The target is a DUF3783 domain-containing protein from Eubacteriales: MREMVLYYNTVQNPNVAKLKGVLVRMGVRIKNITPEQVTQTVGYLAGIEGYPESEIPEVLPVIEEEMLVMRGFTSRRMDELLMNLRKAGVPKIALKAVVTESNCGWSFYHLYEEIREEHKKMSL

The starting binder is an antibody Fv: VH: EVQLVESGGGLVQPGGSLRLSCAASGFTFSNRYIHWVRQAPGKGLEWVGLINTLSGKTIYDPKFQDRATISADNSKNTAYLQMNSLRAEDTAVYYCARQRGVALDYWGQGTLVTVSS VL: DIQMTQSPSSLSASVGDRVTITCRASRDVNDFLNWYQQKPGKAPKVLIYYAKRLEEGVPSRFSGSGSGTDYTLTISSLQPEDFATYYCLQYFKRPLTFGQGTKVEIK

Here is the predicted structure of the unmutated complex.
Amino acid sequence: MREMVLYYNTVQNPNVAKLKGVLVRMGVRIKNITPEQVTQTVGYLAGIEGYPESEIPEVLPVIEEEMLVMRGFTSRRMDELLMNLRKAGVPKIALKAVVTESNCGWSFYHLYEEIREEHKKMSL
Amino acid sequence: EVQLVESGGGLVQPGGSLRLSCAASGFTFSNRYIHWVRQAPGKGLEWVGLINTLSGKTIYDPKFQDRATISADNSKNTAYLQMNSLRAEDTAVYYCARQRGVALDYWGQGTLVTVSS
Amino acid sequence: DIQMTQSPSSLSASVGDRVTITCRASRDVNDFLNWYQQKPGKAPKVLIYYAKRLEEGVPSRFSGSGSGTDYTLTISSLQPEDFATYYCLQYFKRPLTFGQGTKVEIK
């Protein structure tokens, strides 16, 4: 399985070039997620067969936080990615997830809400 | 502290025009959806439209599209609603609200528009 | 336009009662539905977003449920501060549409 990152960027993020440089050096495929795509399923965005394009609503949900969603990584490669991001001076990305069978059918926005809620609980 | 303050309401004659302001503070204004919602006295809530303050894109309820204009001035952290050809049925409290995710999480106090002869 | 029909339009209840308010959409809104509370002379306040997610600072006696076209707001044990009007809002399709409201009054 080819390593891939679904990356959602915030406006005016100065660290994007550093992050993408790390991904390119590691041979990781990058899928940039646009605000117009946040209602598409994780499976569709990751290019997984069986996840068709969804109808796009005219009023889009807003994601205001950076997200890094990993597909096809081993635990070792995931640790390597996070270490290389830190070494490159990329600040810790709070909202991270792995593509799973259970979340492939979720919209990208649904995934955002789940990991944001999970992150909030761990900070308590 | 996030704050939205509407202003510009008042008494207007039928056929007149009015420009409402929504002054924002306590958050980054220039990458938000700002909504306008109204409520006639004793009635329910009615969505008028929105603006994306980053792109300037607006979306309206079609019933207002011919006579409403939503705009924003990012240098003043202010959104505006211009209403033309006002009628008695436009009498309402007009609210602005910030969108966070999918929620309208902060609303102003509202400004009353009265359309009467 | 997606029509949102709330039931009941009004109700009377006592402190401690369980209150259930329903909202039916004329078509599937895919959980793009929020619940708002409004007290007289005040702006609405979001309680529940994305059908069932509790807004920060909202008491846990409030909950949302449902899917598709049928959604429910539940107040498990009504408190004096909960006497208000409640609105659902769908935001799946333009125009965004509110239900007509449900007024919760003291019995």
């Amino acid at each position: 399985m080819r390593e891939m990152v679904l990356y959602y960027n915030t406006v005016q993020n100065p660290n994007v070039a550093k992050l993408k440089g790390v991904l390119v050096r590691m041979g990781v495929r990058i899928k940039n997620i646009t605000p117009e795509q946040v209602t598409q399923t994780v499976g569709y965005l990751a290019g997984i067969e069986g996840y068709p394009e969804s109808e796009i609503p005219e009023v889009l949900p807003v994601i205001e936080e950076e997200m890094l969603v990993m597909r096809g990584f081993t635990s070792r490669r995931m640790d390597e990615l996070l270490m290389n991001l830190r070494k490159a001076g990329v600040p810790k990305i709070a909202l991270k997830a792995v593509v799973t069978e259970s979340n492939c059918g979720w919209s990208f926005y649904h995934l955002y809400e789940e990991i944001r809620e999970e992150h909030k609980k761990m900070s308590l | 502290e996030v704050q939205l303050v509407e202003s510009g309401g008042g008494l207007v004659q039928p056929g007149g025009s009015l420009r409402l302001s929504c002054a924002a503070s306590g958050f980054t204004f220039s990458n938000r959806y700002i909504h306008w919602v109204r409520q006639a006295p004793g009635k329910g809530l009615e969505w008028v439209g929105l603006i994306n303050t980053l792109s300037g894109k607006t979306i309206y309820d079609p019933k207002f599209q011919d006579r409403a204009t939503i705009s924003a001035d990012n240098s003043k952290n202010t959104a505006y609603l211009q209403m033309n050809s006002l009628r008695a049925e436009d009498t309402a409290v007009y609210y602005c609200a910030r969108q966070r995710g999918v929620a309208l999480d902060y609303w102003g106090q509202g400004t009353l528009v009265t359309v009467s002869s | 336009d997606i029509q949102m029909t709330q039931s009941p339009s009004s109700l009377s209840a006592s402190v401690g009662d369980r209150v259930t308010i329903t909202c039916r959409a004329s078509r599937d809104v895919n959980d793009f539905l929020n619940w708002y509370q409004q007290k007289p002379g005040k702006a609405p306040k979001v309680l529940i977003y994305y059908a069932k997610r509790l807004e920060e600072g909202v008491p846990s006696r409030f909950s949302g449920s449902g899917s598709g076209t049928d959604y429910t707001l539940t107040i498990s044990s009504l408190q004096p501060e909960d006497f208000a009007t409640y609105y659902c809002l769908q935001y799946f399709k333009r125009p965004l549409t509110f239900g007509q409201g449900t007024k919760v009054e003291i019995k």

The site has two main parts. A target loop from P57 to E64 offers exposed backbone and the nonpolar V59, P61 and V62, while a helical stretch presents Y109, H110 and Y112 among the charged E113, E114, R116, E117 and K120. Residues are numbered sequentially along each chain, and those not labeled heavy-chain or light-chain belong to the target.

All structures and outcomes here are computed predictions, not laboratory measurements. Each mutant is compared with the template, the best design so far, initially the starting Fv.

## Heavy-chain G101S

Heavy-chain G101, in CDR-H3, forms a backbone-to-backbone hydrogen bond with V62. Serine is predicted to be neutral. It keeps that bond and adds hydrogen bonds to Y109 and E113, so a small polar group seems to fit, though without net benefit. The template is unchanged.

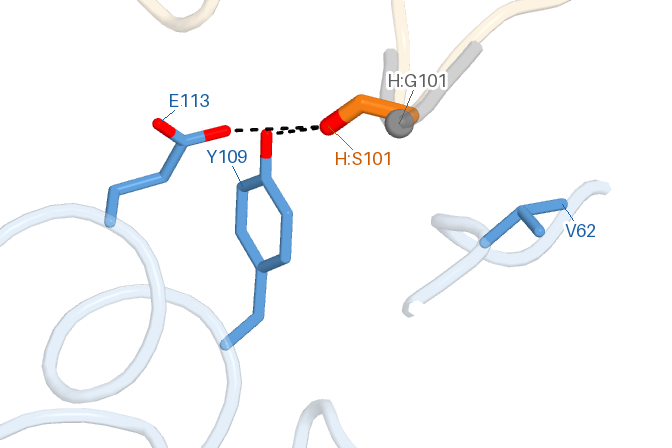
Heavy-chain G101S beside V62, Y109 and E113, with the old side chain in gray, the new in orange and target residues in blue. The close-ups each come from a single predicted structure, whose polar contacts are dashed; the text counts only contacts that most of the models share.

## Light-chain R53K

Light-chain R53, in CDR-L2, rests against E113 and forms a salt bridge with E114. The calculation is indifferent to lysine here. It pairs with both E114 and E117 but gives up the packing on E113, probably an even trade along this acidic surface. Arginine stays.

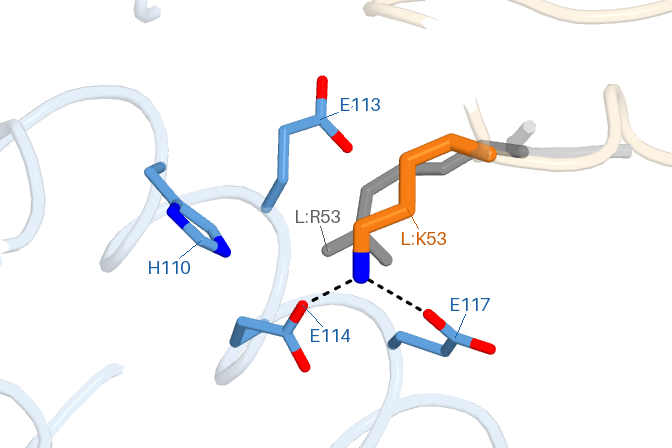
Light-chain R53K with H110, E113, E114 and E117.

## Heavy-chain G101Y, light-chain F92W/R94Y

Three aromatic substitutions are combined. Heavy-chain G101 bonds to V62, light-chain F92 lies against P57, and light-chain R94 both packs and pairs with E58. The result is a large predicted loss, and the template stands. No reliable binding arrangement emerges. Tyrosine may crowd the space around the glycine, but the three effects cannot be separated.

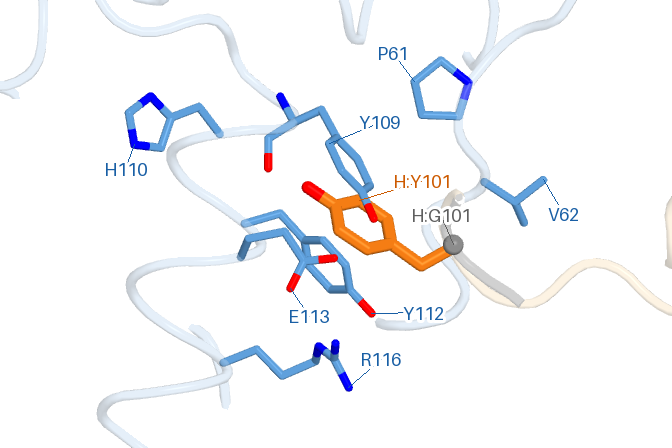
Heavy-chain G101Y, overlaid on the template's pose, amid P61, V62, Y109, H110, Y112, E113 and R116.

## Heavy-chain V102P

Heavy-chain V102 sits against P61 and Y109, linking the target's loop and helix. Proline is predicted to be deleterious and is not kept. It only grazes those residues, and despite some new contacts elsewhere, the bond from heavy-chain G101 to V62 disappears. Its ring probably forces CDR-H3 out of the shape that bond requires.

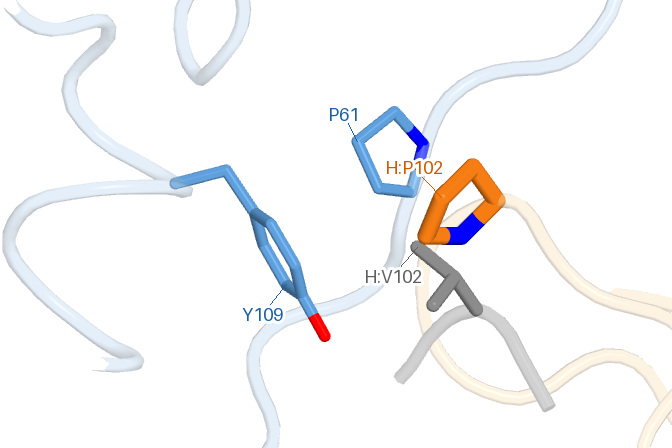
Heavy-chain V102P next to P61 and Y109.

## Heavy-chain R100Y

Heavy-chain R100 lies close to R116, a potentially repulsive pairing. The tyrosine mutant is expected to be a weaker binder, so arginine remains. The ring makes only glancing contact with E64, Y112 and R116, and heavy-chain V102 loses its packing on Y109. A flexible cation may suit this mixed-charge patch better than a rigid ring.

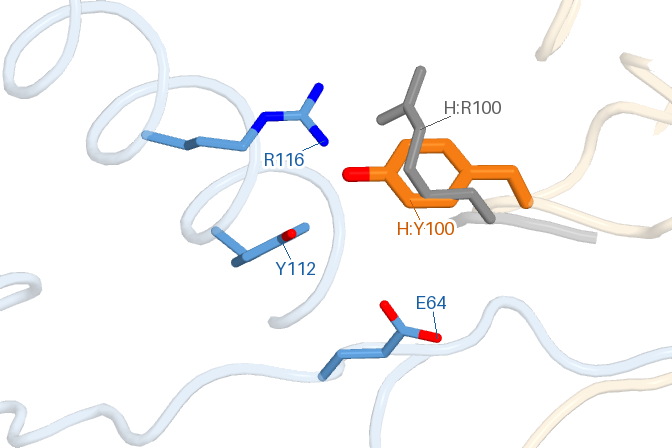
Heavy-chain R100Y near E64, Y112 and R116.

## Light-chain L96H

Light-chain L96, in CDR-L3, makes a hydrophobic contact with V59. Histidine is strongly disfavored by the calculation and is dropped. The complex cannot be modeled with confidence; a polar ring is plausibly a poor partner for valine and may also disturb the antibody's own packing.

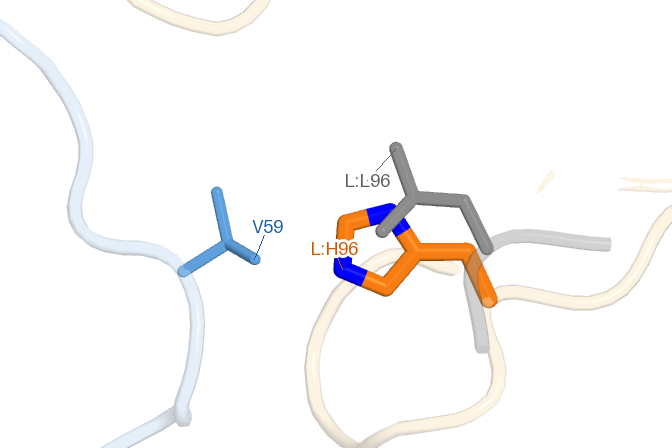
Light-chain L96H and the target's V59.

## Heavy-chain Y33F/G101L, light-chain Y91T

Heavy-chain Y33 brushes V59, L60 and V62, heavy-chain G101 bonds to V62, and light-chain Y91 lightly contacts V59. Changing all three gives a predicted loss, leaving the template in place. The mutant's placement is too uncertain to reveal contacts, and this comparison cannot single out a cause.

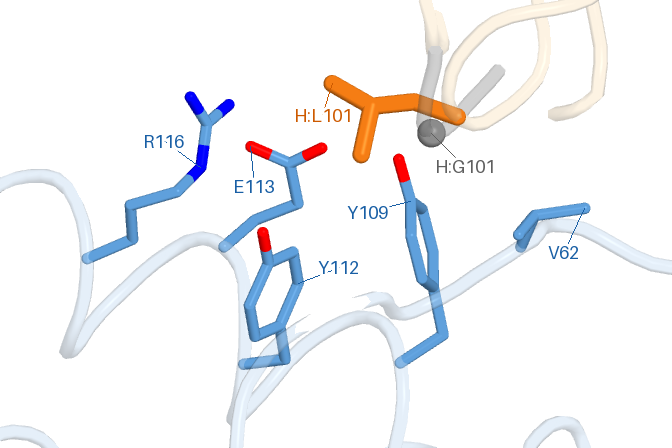
Heavy-chain G101L among V62, Y109, Y112, E113 and R116.

## Light-chain Y49E

Light-chain Y49, a framework residue, packs against E113 and hydrogen-bonds to R116. Glutamate is disfavored by the calculation, and tyrosine is retained. The new carboxylate lies near that of E113, suggesting repulsion on top of the lost aromatic surface. Contacts from heavy-chain G101 to V62, heavy-chain V102 to Y109 and light-chain Y50 to H110 also vanish.

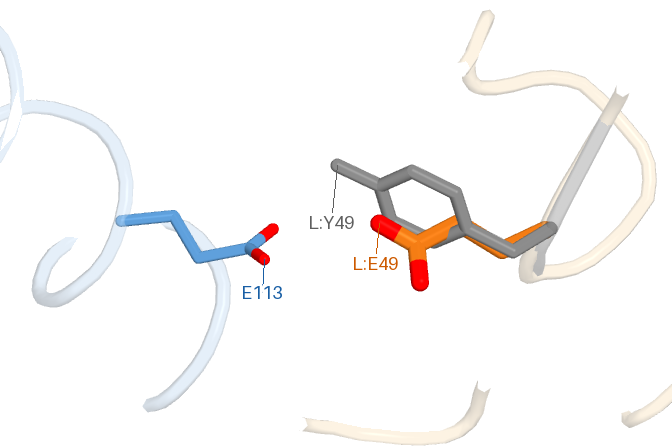
Light-chain Y49E beside E113, with the old binder overlaid on the new pose.

## Heavy-chain G101L

Leucine now replaces heavy-chain G101, the backbone partner of V62, with no accompanying mutation. It is predicted to be deleterious and is discarded. No dependable pose is found. Since serine is tolerated, size is the likely problem, and leucine alone could account for the predicted loss in the triple mutant containing it.

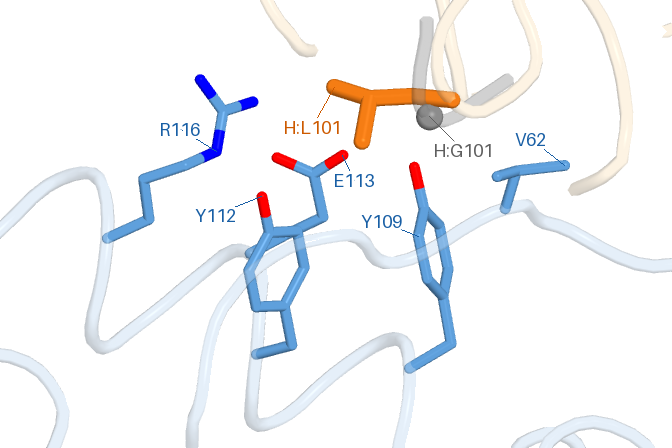
The single mutation heavy-chain G101L, with V62, Y109, Y112, E113 and R116.

## Heavy-chain G101E, light-chain F32K/E56A

In the template, heavy-chain G101 bonds to V62, light-chain F32 touches T39, and light-chain E56 forms a salt bridge with K120. This mutant is expected to be a much weaker binder and is set aside. Its docking is unresolved. Extra bulk and negative charge near E113, a missing aromatic ring and a missing ion pair could each contribute.

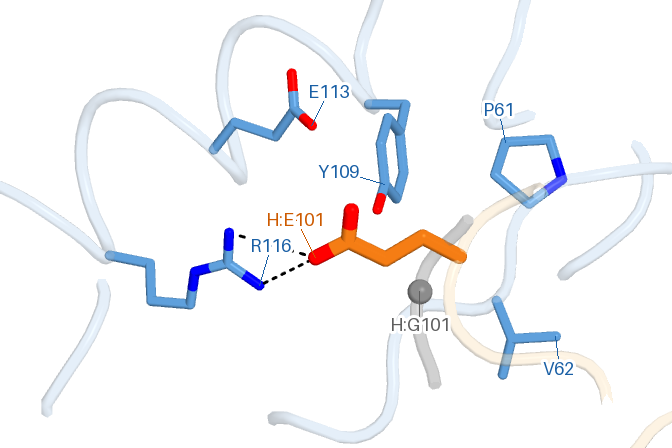
Heavy-chain G101E with P61, V62, Y109, E113 and R116.

## Light-chain R53N

Asparagine replaces light-chain R53, which packs on E113 and pairs with E114. The mutation is predicted to be neutral, and the template is unchanged. The shorter, uncharged side chain scarcely reaches E113 and forms no salt bridge. Together with the lysine result, this suggests that the ion pair contributes little, as is common where water competes for charges.

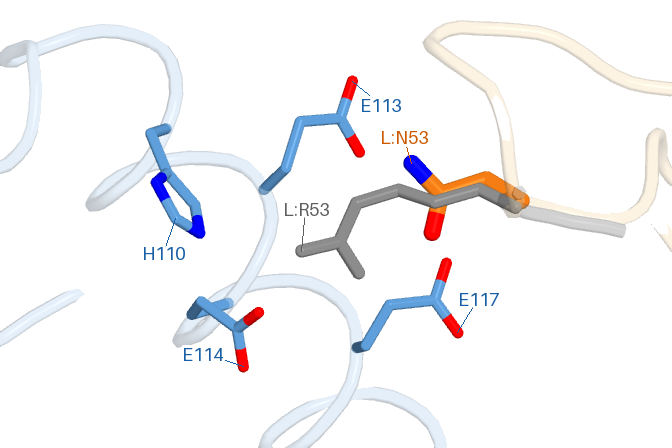
Light-chain R53N with H110, E113, E114 and E117.

## Light-chain R94V

Light-chain R94, in CDR-L3, lies along E58 and forms a salt bridge with it. Valine brings a predicted gain, and this mutant becomes the template. It still packs on E58, now hydrogen-bonding to it through its own backbone. Heavy-chain V102 gains a backbone hydrogen bond to Y109, light-chain F32 meets P61 and light-chain R53 pairs with E117, although light-chain L96 leaves V59. The compact side chain may let the target loop settle more snugly.

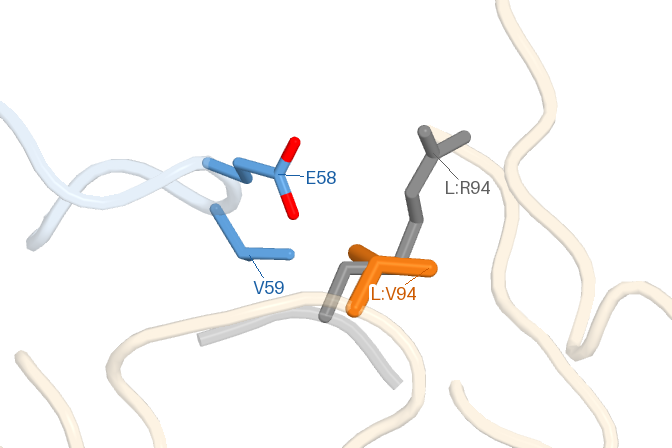
Light-chain R94V beside E58 and V59.

## Light-chain Y91M

In the new template, light-chain Y91 packs against V59 and L60 and hydrogen-bonds to their backbone. Methionine is strongly favored by the calculation and is carried forward. It makes only marginal contact with V59, while heavy-chain Q99 gains packing on V62. These contacts do not explain so large a predicted gain, though a flexible side chain might relieve crowding.

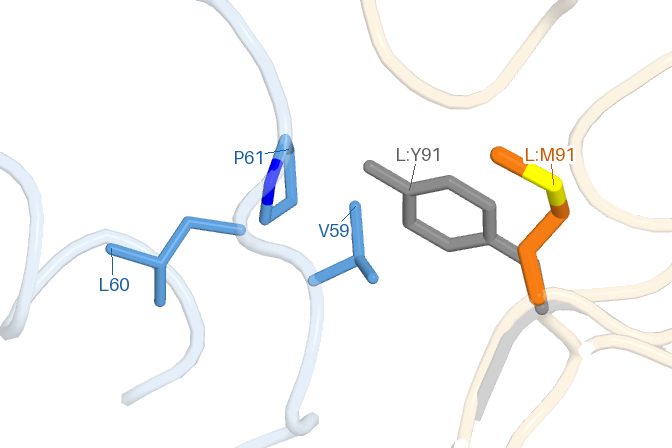
Light-chain Y91M with V59, L60 and P61.

## Heavy-chain R32Y/Y33F, light-chain F32W

Heavy-chain R32 forms a salt bridge with E64, heavy-chain Y33 now packs on V59 and V62, and light-chain F32 covers P57 and P61. The combination is predicted to be beneficial and is adopted. Heavy-chain Y32 lies against E64, heavy-chain F33 keeps the V62 contact, and the larger light-chain W32 spans T39, P57 and P61.

Elsewhere, heavy-chain L54 reaches V11, and heavy-chain R100 packs on E64 and hydrogen-bonds to Y112. Light-chain Y49 loses E113, and light-chain R27 loses a salt bridge with E55. Broader packing probably outweighs these losses, but no single mutation can be credited.

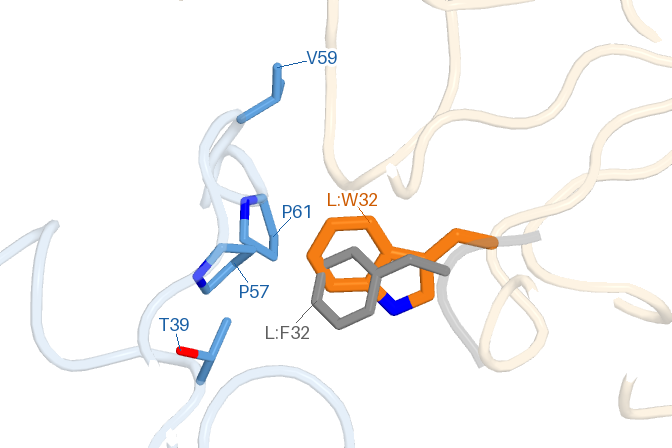
Light-chain F32W with T39, P57, V59 and P61.

## What the target wants

The best design carries heavy-chain R32Y/Y33F and light-chain F32W/Y91M/R94V. Its interface is modeled with confidence, and it is expected to be a much stronger binder than the starting Fv.

Its sequence is: VH: EVQLVESGGGLVQPGGSLRLSCAASGFTFSNYFIHWVRQAPGKGLEWVGLINTLSGKTIYDPKFQDRATISADNSKNTAYLQMNSLRAEDTAVYYCARQRGVALDYWGQGTLVTVSS VL: DIQMTQSPSSLSASVGDRVTITCRASRDVNDWLNWYQQKPGKAPKVLIYYAKRLEEGVPSRFSGSGSGTDYTLTISSLQPEDFATYYCLQMFKVPLTFGQGTKVEIK

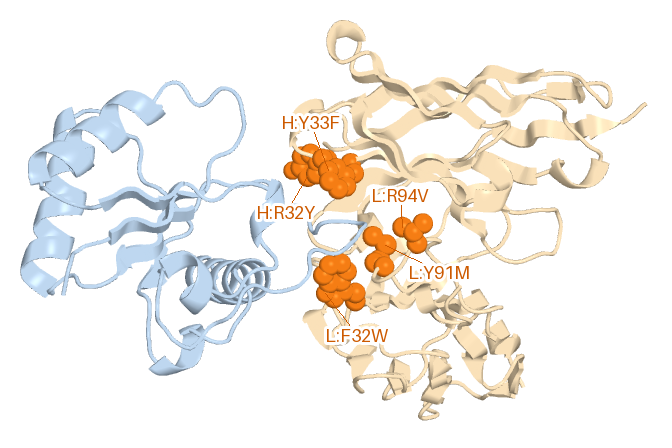
The final complex, with the target in pale blue, the binder in pale orange and the side chains that differ from the start as orange spheres.

The predictions favor a CDR-H3 that fits closely between the target's loop and helix. Heavy-chain Q99 bonds to the L60 backbone, heavy-chain position 101 needs a small residue such as glycine or serine to pair with V62, and heavy-chain V102 covers P61 and Y109. Arginine is preferred to tyrosine at heavy-chain position 100, despite the nearby R116.

Along the target loop, the calculations favor largely nonpolar side chains: light-chain V94 against E58, methionine at light-chain position 91 and, as a group, aromatic rings at heavy-chain positions 32 and 33 and light-chain position 32. Light-chain Y49 and Y50 engage the helix, whereas light-chain position 53 tolerates the loss of its charge.

The predictions argue against bulk at heavy-chain position 101, proline at heavy-chain position 102, histidine at light-chain position 96 and glutamate at light-chain position 49. Overall, fit and backbone hydrogen bonding appear to matter more here than accumulating salt bridges.